Side-chain changes in a minibinder designed against a GxxExxY protein

The target was a GxxExxY protein from the candidate phyla of Bacteria: MATNNTNKKHTVSVKVIYPELSYQIVGILFNAHKELGMYAREKQYGDYIEKALKENGVICEREFDIGGSGNIVDFLIENKIVLELKTVKEMPQDNFRQIQNYLQQTKKRLGILVNFQESHLQPKRIIRIDNV

The starting design was a helical minibinder of 66 residues: QMSEEELLEILKSMSPEEIQKMENLLIDNEIDIEDMSDKEKLQALNDLLKSQGGSIEDFKEFIKSQ

Predicted structure:
Amino acid sequence: MATNNTNKKHTVSVKVIYPELSYQIVGILFNAHKELGMYAREKQYGDYIEKALKENGVICEREFDIGGSGNIVDFLIENKIVLELKTVKEMPQDNFRQIQNYLQQTKKRLGILVNFQESHLQPKRIIRIDNV
Amino acid sequence: QMSEEELLEILKSMSPEEIQKMENLLIDNEIDIEDMSDKEKLQALNDLLKSQGGSIEDFKEFIKSQ
Repeated sequence: MATNNTNKKHTVSVKVIYPELSYQIVGILFNAHKELGMYAREKQYGDYIEKALKENGVICEREFDIGGSGNIVDFLIENKIVLELKTVKEMPQDNFRQIQNYLQQTKKRLGILVNFQESHLQPKRIIRIDNV
Repeated sequence: QMSEEELLEILKSMSPEEIQKMENLLIDNEIDIEDMSDKEKLQALNDLLKSQGGSIEDFKEFIKSQ
């Protein structure tokens, strides 16, 4: 495991939360969009993503129930990243609040929110707003 | 874009703890805040949150302990 700051004093950089895993997930999302287009059903994107994660040796839990609360996240990936999929014309304004709630409840630092019904896919990395 | 007056009003309402949480969130989102004033930090936070579908009001709600 690399140290957080030993080799970075010669470059202006900040810590990136799970840089390799989040890059891998985002690549899978772009591939799903390329292969299925923008009008597939949410389940079709989910099935594609789950298969791709497994083929790459990435552990995921699909439709994860947060502590039996009845709040279901679409994916919990490597017990680190919450992934939420949407297939909507317009993103509801409460999506941000929903993912922040999920991050606080799961105690995970990073969420990825993606809407596949866009001609240019724009996955959004959402970092937990800490409440402690 | 927020006006200068709006930025100052919001900053007056923020505790030092809330300002620190804003700074941490900006840093975690790979925003270099080293040379930013508090007004510039709040504007950057507003822009960041809007890009994610959120708002400053959401931030202030979510930084509160339960």

The target site comprised a helix bearing Phe96, Arg97, Gln100 and Gln104, a strand from Lys124 to Ile127, the tail continuing to Val132, and loops around Val14 and Arg109. All structures and outcomes described here were predicted by a structural model and remain unverified by experiment. Each round altered the incumbent, the best design up to that point. Changed residues always belong to the binder, and the partners they touch to the target.

The first round combined D28V, F62Q and I63S. Asp28, in helix 2, had formed a salt bridge with target Arg109, while Phe62 and Ile63, in helix 4, had shared Ile129. With these changes, the predicted complex was far weaker. No reliable pose emerged, perhaps because a charge pair and hydrophobic surface were removed together.

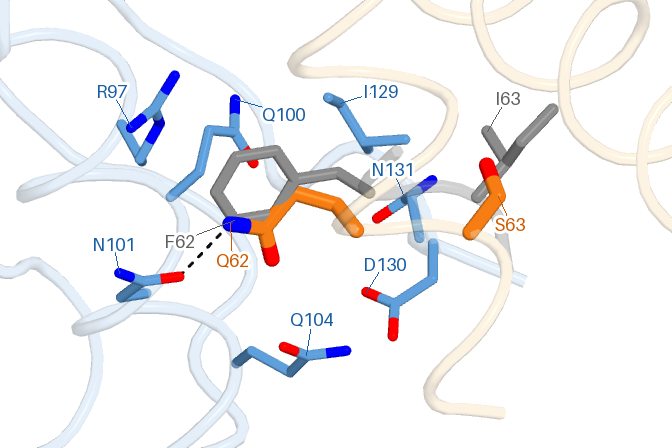
F62Q and I63S near target Gln100 and Ile129, with old side chains gray, new ones orange and target residues blue. Only one of the repeated predictions is pictured each time, with dashes for its possible hydrogen bonds; the text follows the consensus of the predictions, so the two can differ.

Round 2 paired D58R with F62L in helix 4. Asp58 had made a salt bridge to target Arg97, and Phe62 had lain along the same target helix. The pair was judged strongly destabilizing for modelled binding. The binder could not be placed with confidence, and repulsion between the two arginines was a plausible cause.

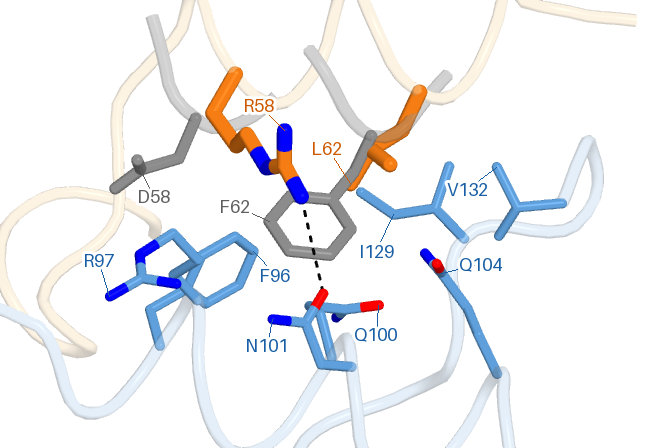
F62L and D58R beside target Phe96, Arg97 and Gln100.

Round 3 introduced I10T, D28K and F62I. Ile10, in helix 1, had no lasting partner, Asp28 had paired with Arg109, and Phe62 had spanned Arg97 to Gln104. The computed verdict was severe impairment. In a shifted pose, Lys28 paired with target Asp130 and Ile62 met Phe96, Gln100 and Ile129. Charge reversal may have driven helix 2 away from Arg109.

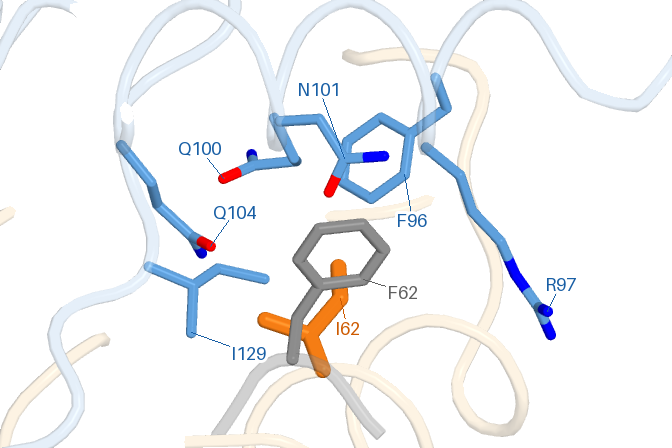
F62I among target Phe96, Gln100 and Ile129.

Round 4 made E17L, S51T and S65M. Glu17 had grazed Val132, while Ser51 and Ser65 had hydrogen-bonded to Lys124 and Asn131, respectively. The model suggested lower affinity than before. Leu17 remained peripheral and Met65 bonded to Asn131 through backbone, but Thr51 lost its bond, as did binder Phe62 with target Gln104. Those polar losses may have accounted for the decline.

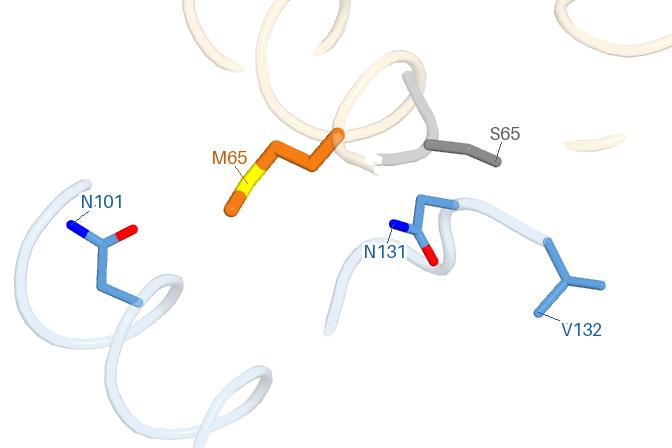
S65M near target Asn101, Asn131 and Val132.

Round 5 tried L49V, G53R and K64D. Leu49, in helix 3, had rested on Phe96, Gly53 had skirted Gln93 and Phe96, and Lys64 had scarcely reached Asn131. This variant was classed as greatly reducing predicted affinity. It gave no dependable pose; a shorter side chain and a bulkier loop might both have disturbed the fit around target Phe96.

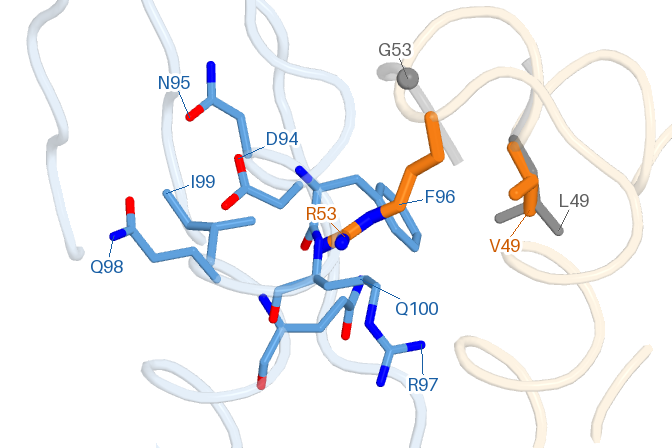
G53R and L49V, laid onto the earlier pose, near target Phe96 and Arg97.

Round 6 changed helix 2 with K21V, L25Y and I27L. Leu25 had packed against Ile127, whereas Lys21 had only brushed the target's tail and Ile27 its Val14. The modelled complex became tighter, and all three changes entered the incumbent. Tyr25 hydrogen-bonded to the Ile127 backbone and covered Ile127 and Ile129, Val21 met Val132, and Leu27 stayed marginal. Tyrosine probably suited this surface by offering a ring to the hydrophobic side chains and a hydroxyl to the backbone, although its contribution was not isolated.

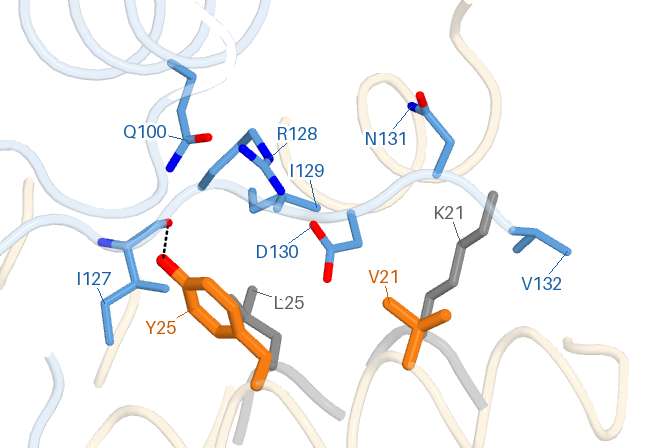
L25Y and K21V alongside target Ile127, Ile129 and Val132.

Round 7 brought D28S, N29L and I63Y. Asp28 had paired with Arg109, Asn29 had lightly touched the target strand, and Ile63 had shared a backbone hydrogen bond with Val132. The combination was computed to destabilize binding. The pose moved, Leu29 gained hydrophobic partners, and Tyr63 only grazed Val132. Ser28 still hydrogen-bonded to Arg109, but that may have been a poor substitute for the salt bridge.

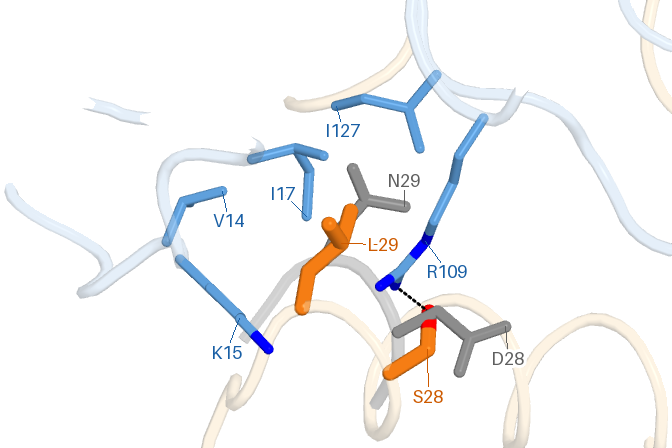
D28S and N29L near target Val14, Arg109 and Ile127, with the old binder laid onto the new pose.

Round 8 coupled Y25M with K39E. Tyr25 had engaged Ile127 and Ile129, while Lys39, in helix 3, had no stable contact. The predicted result was a large impairment. Met25 kept Ile129 but lost both packing and hydrogen bonding at Ile127. Since Glu39 also stayed clear of the target, losing the tyrosine was the likelier cause.

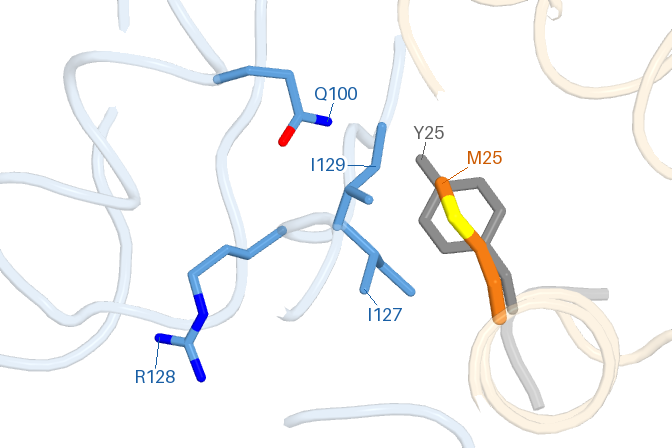
Y25M beside target Ile127, Arg128 and Ile129.

Round 9 tested Y25V, N29F and D32H. Tyr25 had bonded to the target strand, Asn29 had skimmed it, and Asp32 had no regular partner. According to the model, affinity fell far below the incumbent's. No trustworthy pose was found, plausibly because valine had neither the reach nor the hydroxyl of tyrosine.

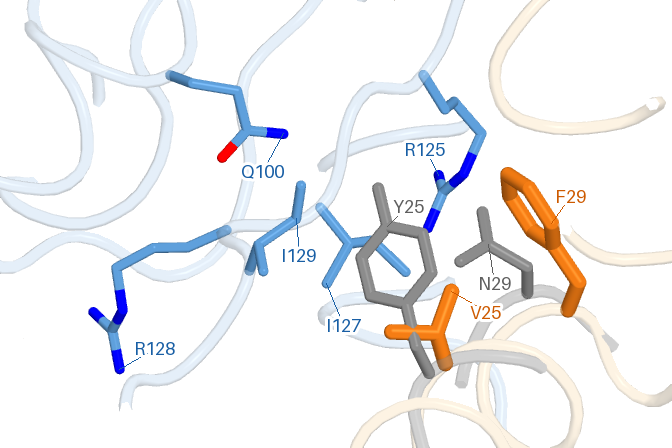
Y25V and N29F, laid onto the earlier pose, near target Arg125 and Ile127.

Round 10 introduced L8E, E17R and F62I. Leu8 had no steady partner, Glu17 now rested on Val132, and Phe62 had contacted Arg97, Gln100, Asn101 and Ile129. The variant was classed as enhancing predicted affinity and became the incumbent. The pose shifted, with Ile62 against Phe96, Gln100 and Ile129, Arg17 and binder Gln20 against Val132, and Glu8 uninvolved. Compact isoleucine may have fitted this hydrophobic patch better, though round 3 showed that it did not guarantee a gain.

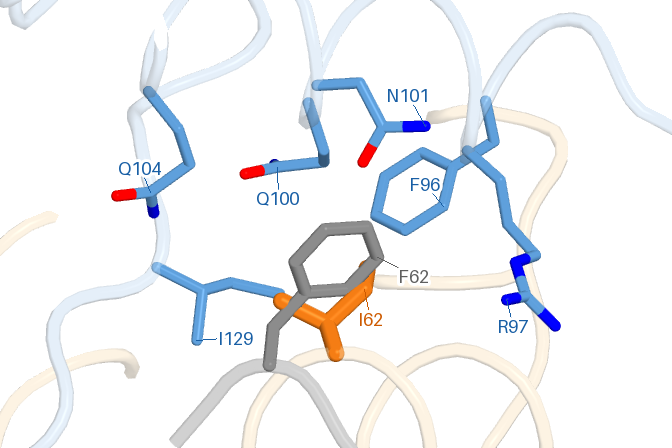
F62I facing target Phe96, Arg97, Gln100 and Ile129.

Round 11 combined R17K, L27E and D58F. Arg17 had touched Val132, Leu27 nothing consistently, and Asp58 both Phe96 and Arg97. Once these were introduced, the predicted complex was much weaker. Lys17 retained Val132, Glu27 brushed Lys15, and Phe58 added Gln100, but the binder moved and its Gln52 lost a hydrogen bond to target Arg125. The ring may have displaced the binder while removing a charge suited to Arg97.

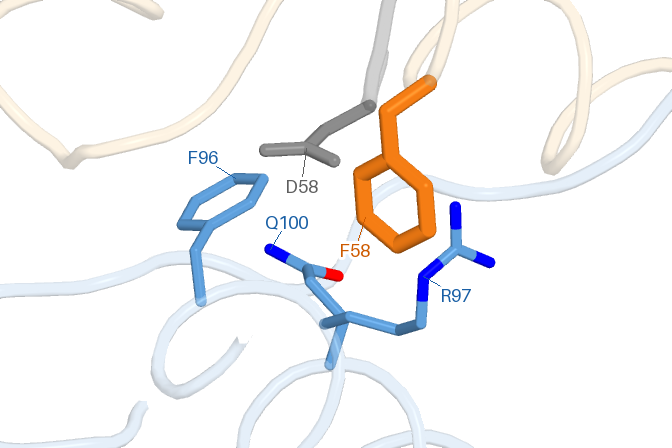
D58F against target Phe96, Arg97 and Gln100.

Round 12 made Y25K, Q52M and I62Y. Tyr25 and Gln52 had each hydrogen-bonded to the backbone of the target strand, and Ile62 had sat against Phe96 and Ile129. The calculation marked the set as highly destabilizing for binding. The pose was uncertain, possibly because both attachments to the strand were altered at once.

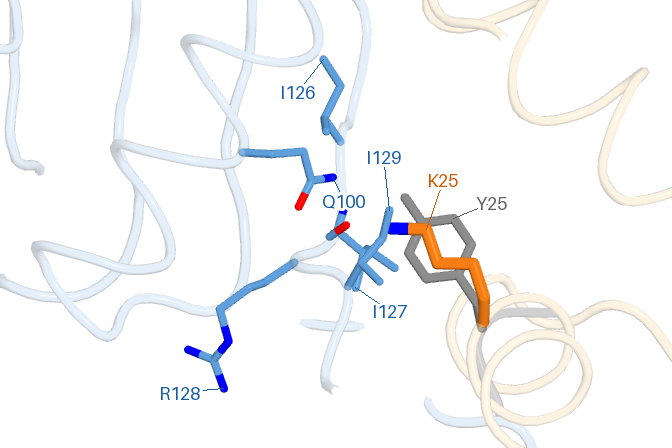
Y25K, laid onto the earlier pose, near target Ile127 and Ile129.

Round 13 altered helix 3 and the following loop with S51E, Q52L and G54L. Gln52 had packed against Phe96 and Ile126 and bonded to Arg125, while Ser51 had grazed Lys124 and Gly54 Phe96. The verdict for predicted binding was a marked impairment. Leu52 kept only Phe96, Glu51 brushed it, and Leu54 reached Arg97. The accompanying shift cost helix 2 its contacts with target Val132, which probably compounded the losses at the strand.

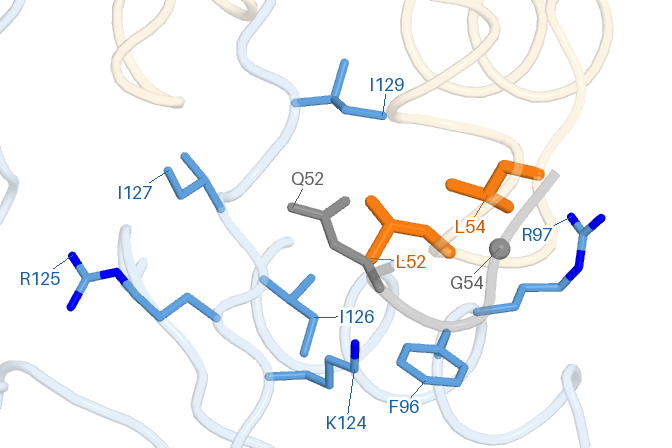
Q52L and G54L near target Phe96, Arg97 and Arg125.

Round 14 tried E30W, I63S and Q66S. Glu30, in a loop, had lain against Val14 and Val16, Ile63 had hydrogen-bonded to Asn131, and Gln66 to the backbone of Ile129 and Asn131. The model put affinity below the incumbent's. Trp30 met Lys15 instead, and both serines barely reached Asn131, suggesting a looser hold on the target's tail.

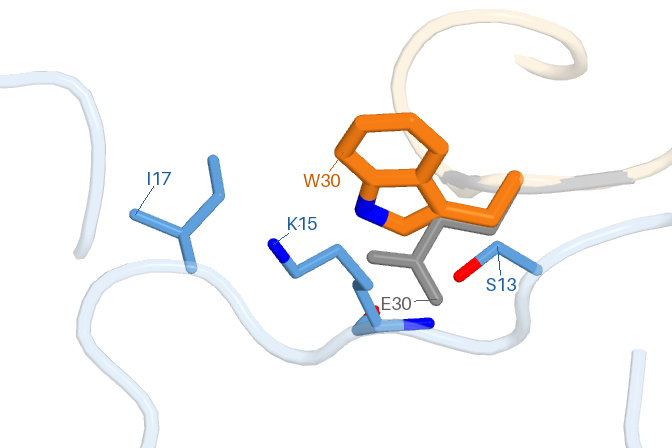
E30W near target Ser13, Lys15 and Ile17, with the old binder laid onto the new pose.

Round 15 applied Y25L, L27V and I62F, restoring two starting residues. Tyr25 had covered Ile127 to Ile129, Leu27 had no firm contact, and Ile62 had touched Phe96, Gln100 and Ile129. The variant was predicted to be strongly affinity-reducing. Leu25 contacted only Ile127, without a hydrogen bond, Val27 skimmed Val14, and Phe62 missed Phe96. Packing against target Val132 was also lost, and either reversion could have been responsible.

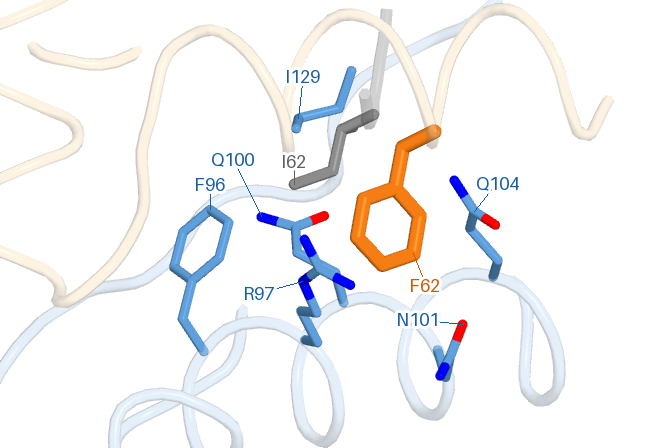
I62F beside target Phe96, Gln100 and Gln104.

Round 16 paired R17N with E30R. Arg17 had leaned on Val132, and Glu30 on Val14 and Val16. With both in place, the computed complex was tighter, and they were carried forward. Asn17 hydrogen-bonded to Asn131, while Arg30 kept both valines, presumably through its aliphatic stem. The new bond may have helped, but the contacts revealed no separate advantage for Arg30.

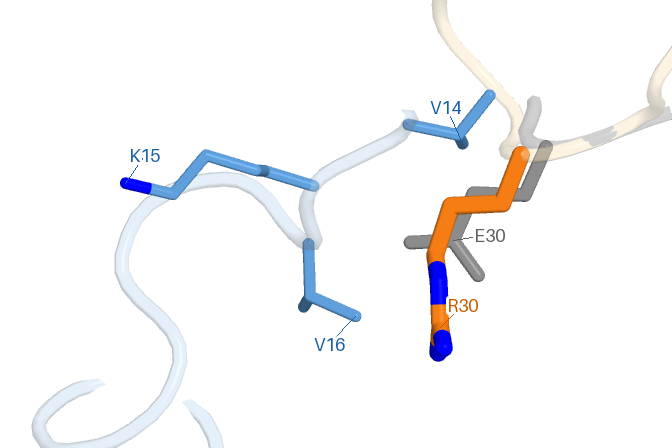
E30R alongside target Val14, Lys15 and Val16.

Round 17 introduced L49I, E57F and D58K. Leu49 had touched Phe96, Glu57 had grazed Arg97, and Asp58 had formed a salt bridge with it. The changes were judged heavily destabilizing for modelled binding. Ile49 retained Phe96, Phe57 found no lasting partner, and Lys58 turned to the Gln93 backbone. As in round 2, a positive charge beside target Arg97 was the likely liability.

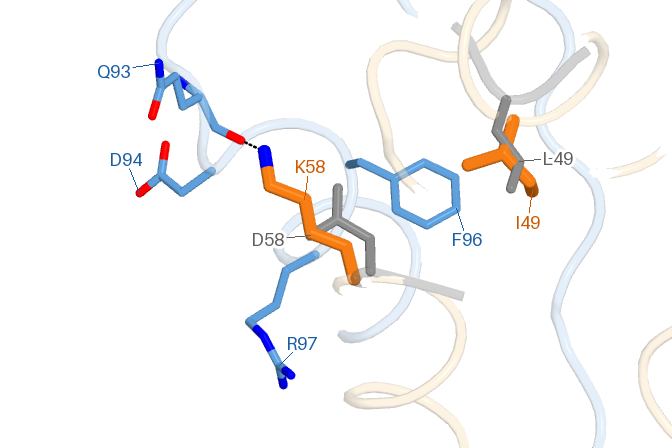
D58K and L49I near target Gln93, Phe96 and Arg97.

Round 18 combined Q52A and E61D. Gln52 had contacted Phe96, Ile126 and the Arg125 backbone, and Glu61 had rested against Arg97. The predicted verdict was essentially no change, so the incumbent stood. Ala52 kept the packing without the hydrogen bond, while Asp61 gained a salt bridge to Arg97. Either these effects cancelled or the bond mattered little.

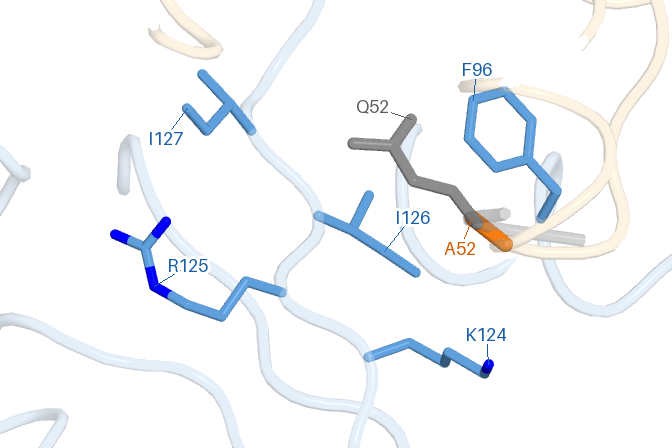
Q52A beside target Phe96, Arg125 and Ile126.

Round 19 tested N17R, D28G and R30E. Asn17 had bonded to Asn131, Asp28 had engaged Arg109 and Ile127, and Arg30 had covered Val14 and Val16. The model suggested far lower affinity. Arg17 contacted Asn131 and Val132, but Gly28 lost the salt bridge and Glu30 the valines. Since the other two changes merely undid round 16, the size of the fall pointed to glycine, which lacks the charge and tends to weaken helices.

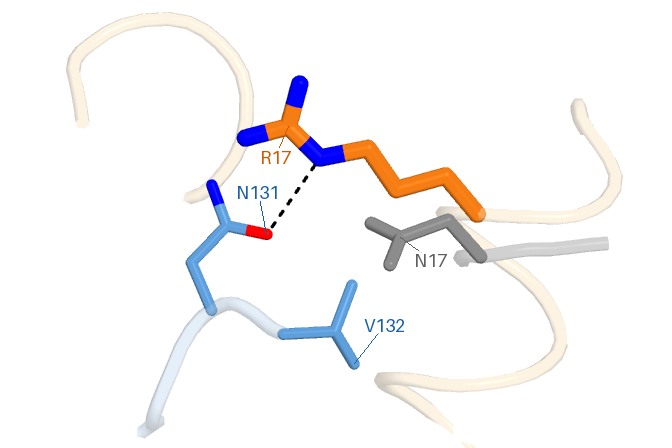
N17R next to target Asn131 and Val132.

The best design overall was that of round 16, which carried L8E, E17N, K21V, L25Y, I27L, E30R and F62I. It had a confidently modelled interface and was predicted to bind far better than the start.

Its sequence was: QMSEEELEEILKSMSPNEIQVMENYLLDNRIDIEDMSDKEKLQALNDLLKSQGGSIEDFKEIIKSQ

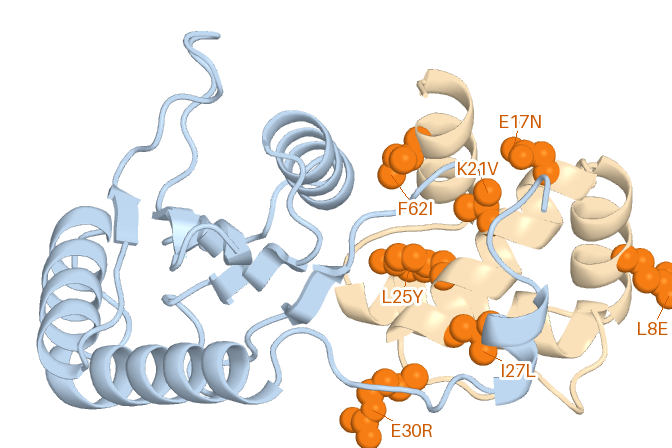
The whole final complex, with the target pale blue, the binder pale orange and side chains differing from the start as orange spheres.

The predictions favored, most clearly, a tyrosine at binder position 25, able to cover target Ile127 and Ile129 while hydrogen-bonding to the backbone. They also favored acidic residues at 28 and 58, opposite target Arg109 and Arg97. Around target Phe96 and Ile129, the best design placed the hydrophobic Leu49, Phe59 and Ile62, together with Gln52, whose packing may have mattered more than its hydrogen bond. It held the target's tail through packing by Gln20 and Val21 and hydrogen bonds from Asn17 and Gln66, and laid the long side chain of Arg30 against target Val14 and Val16.

Because the changes came in groups, these preferences remained inferences. Within that limit, the predictions argued against replacing binder Tyr25, removing or reversing the negative charge at 28 or 58, putting bulky residues in place of the loop glycines at 53 and 54, and gaining local packing at the expense of contacts with the target's strand and tail.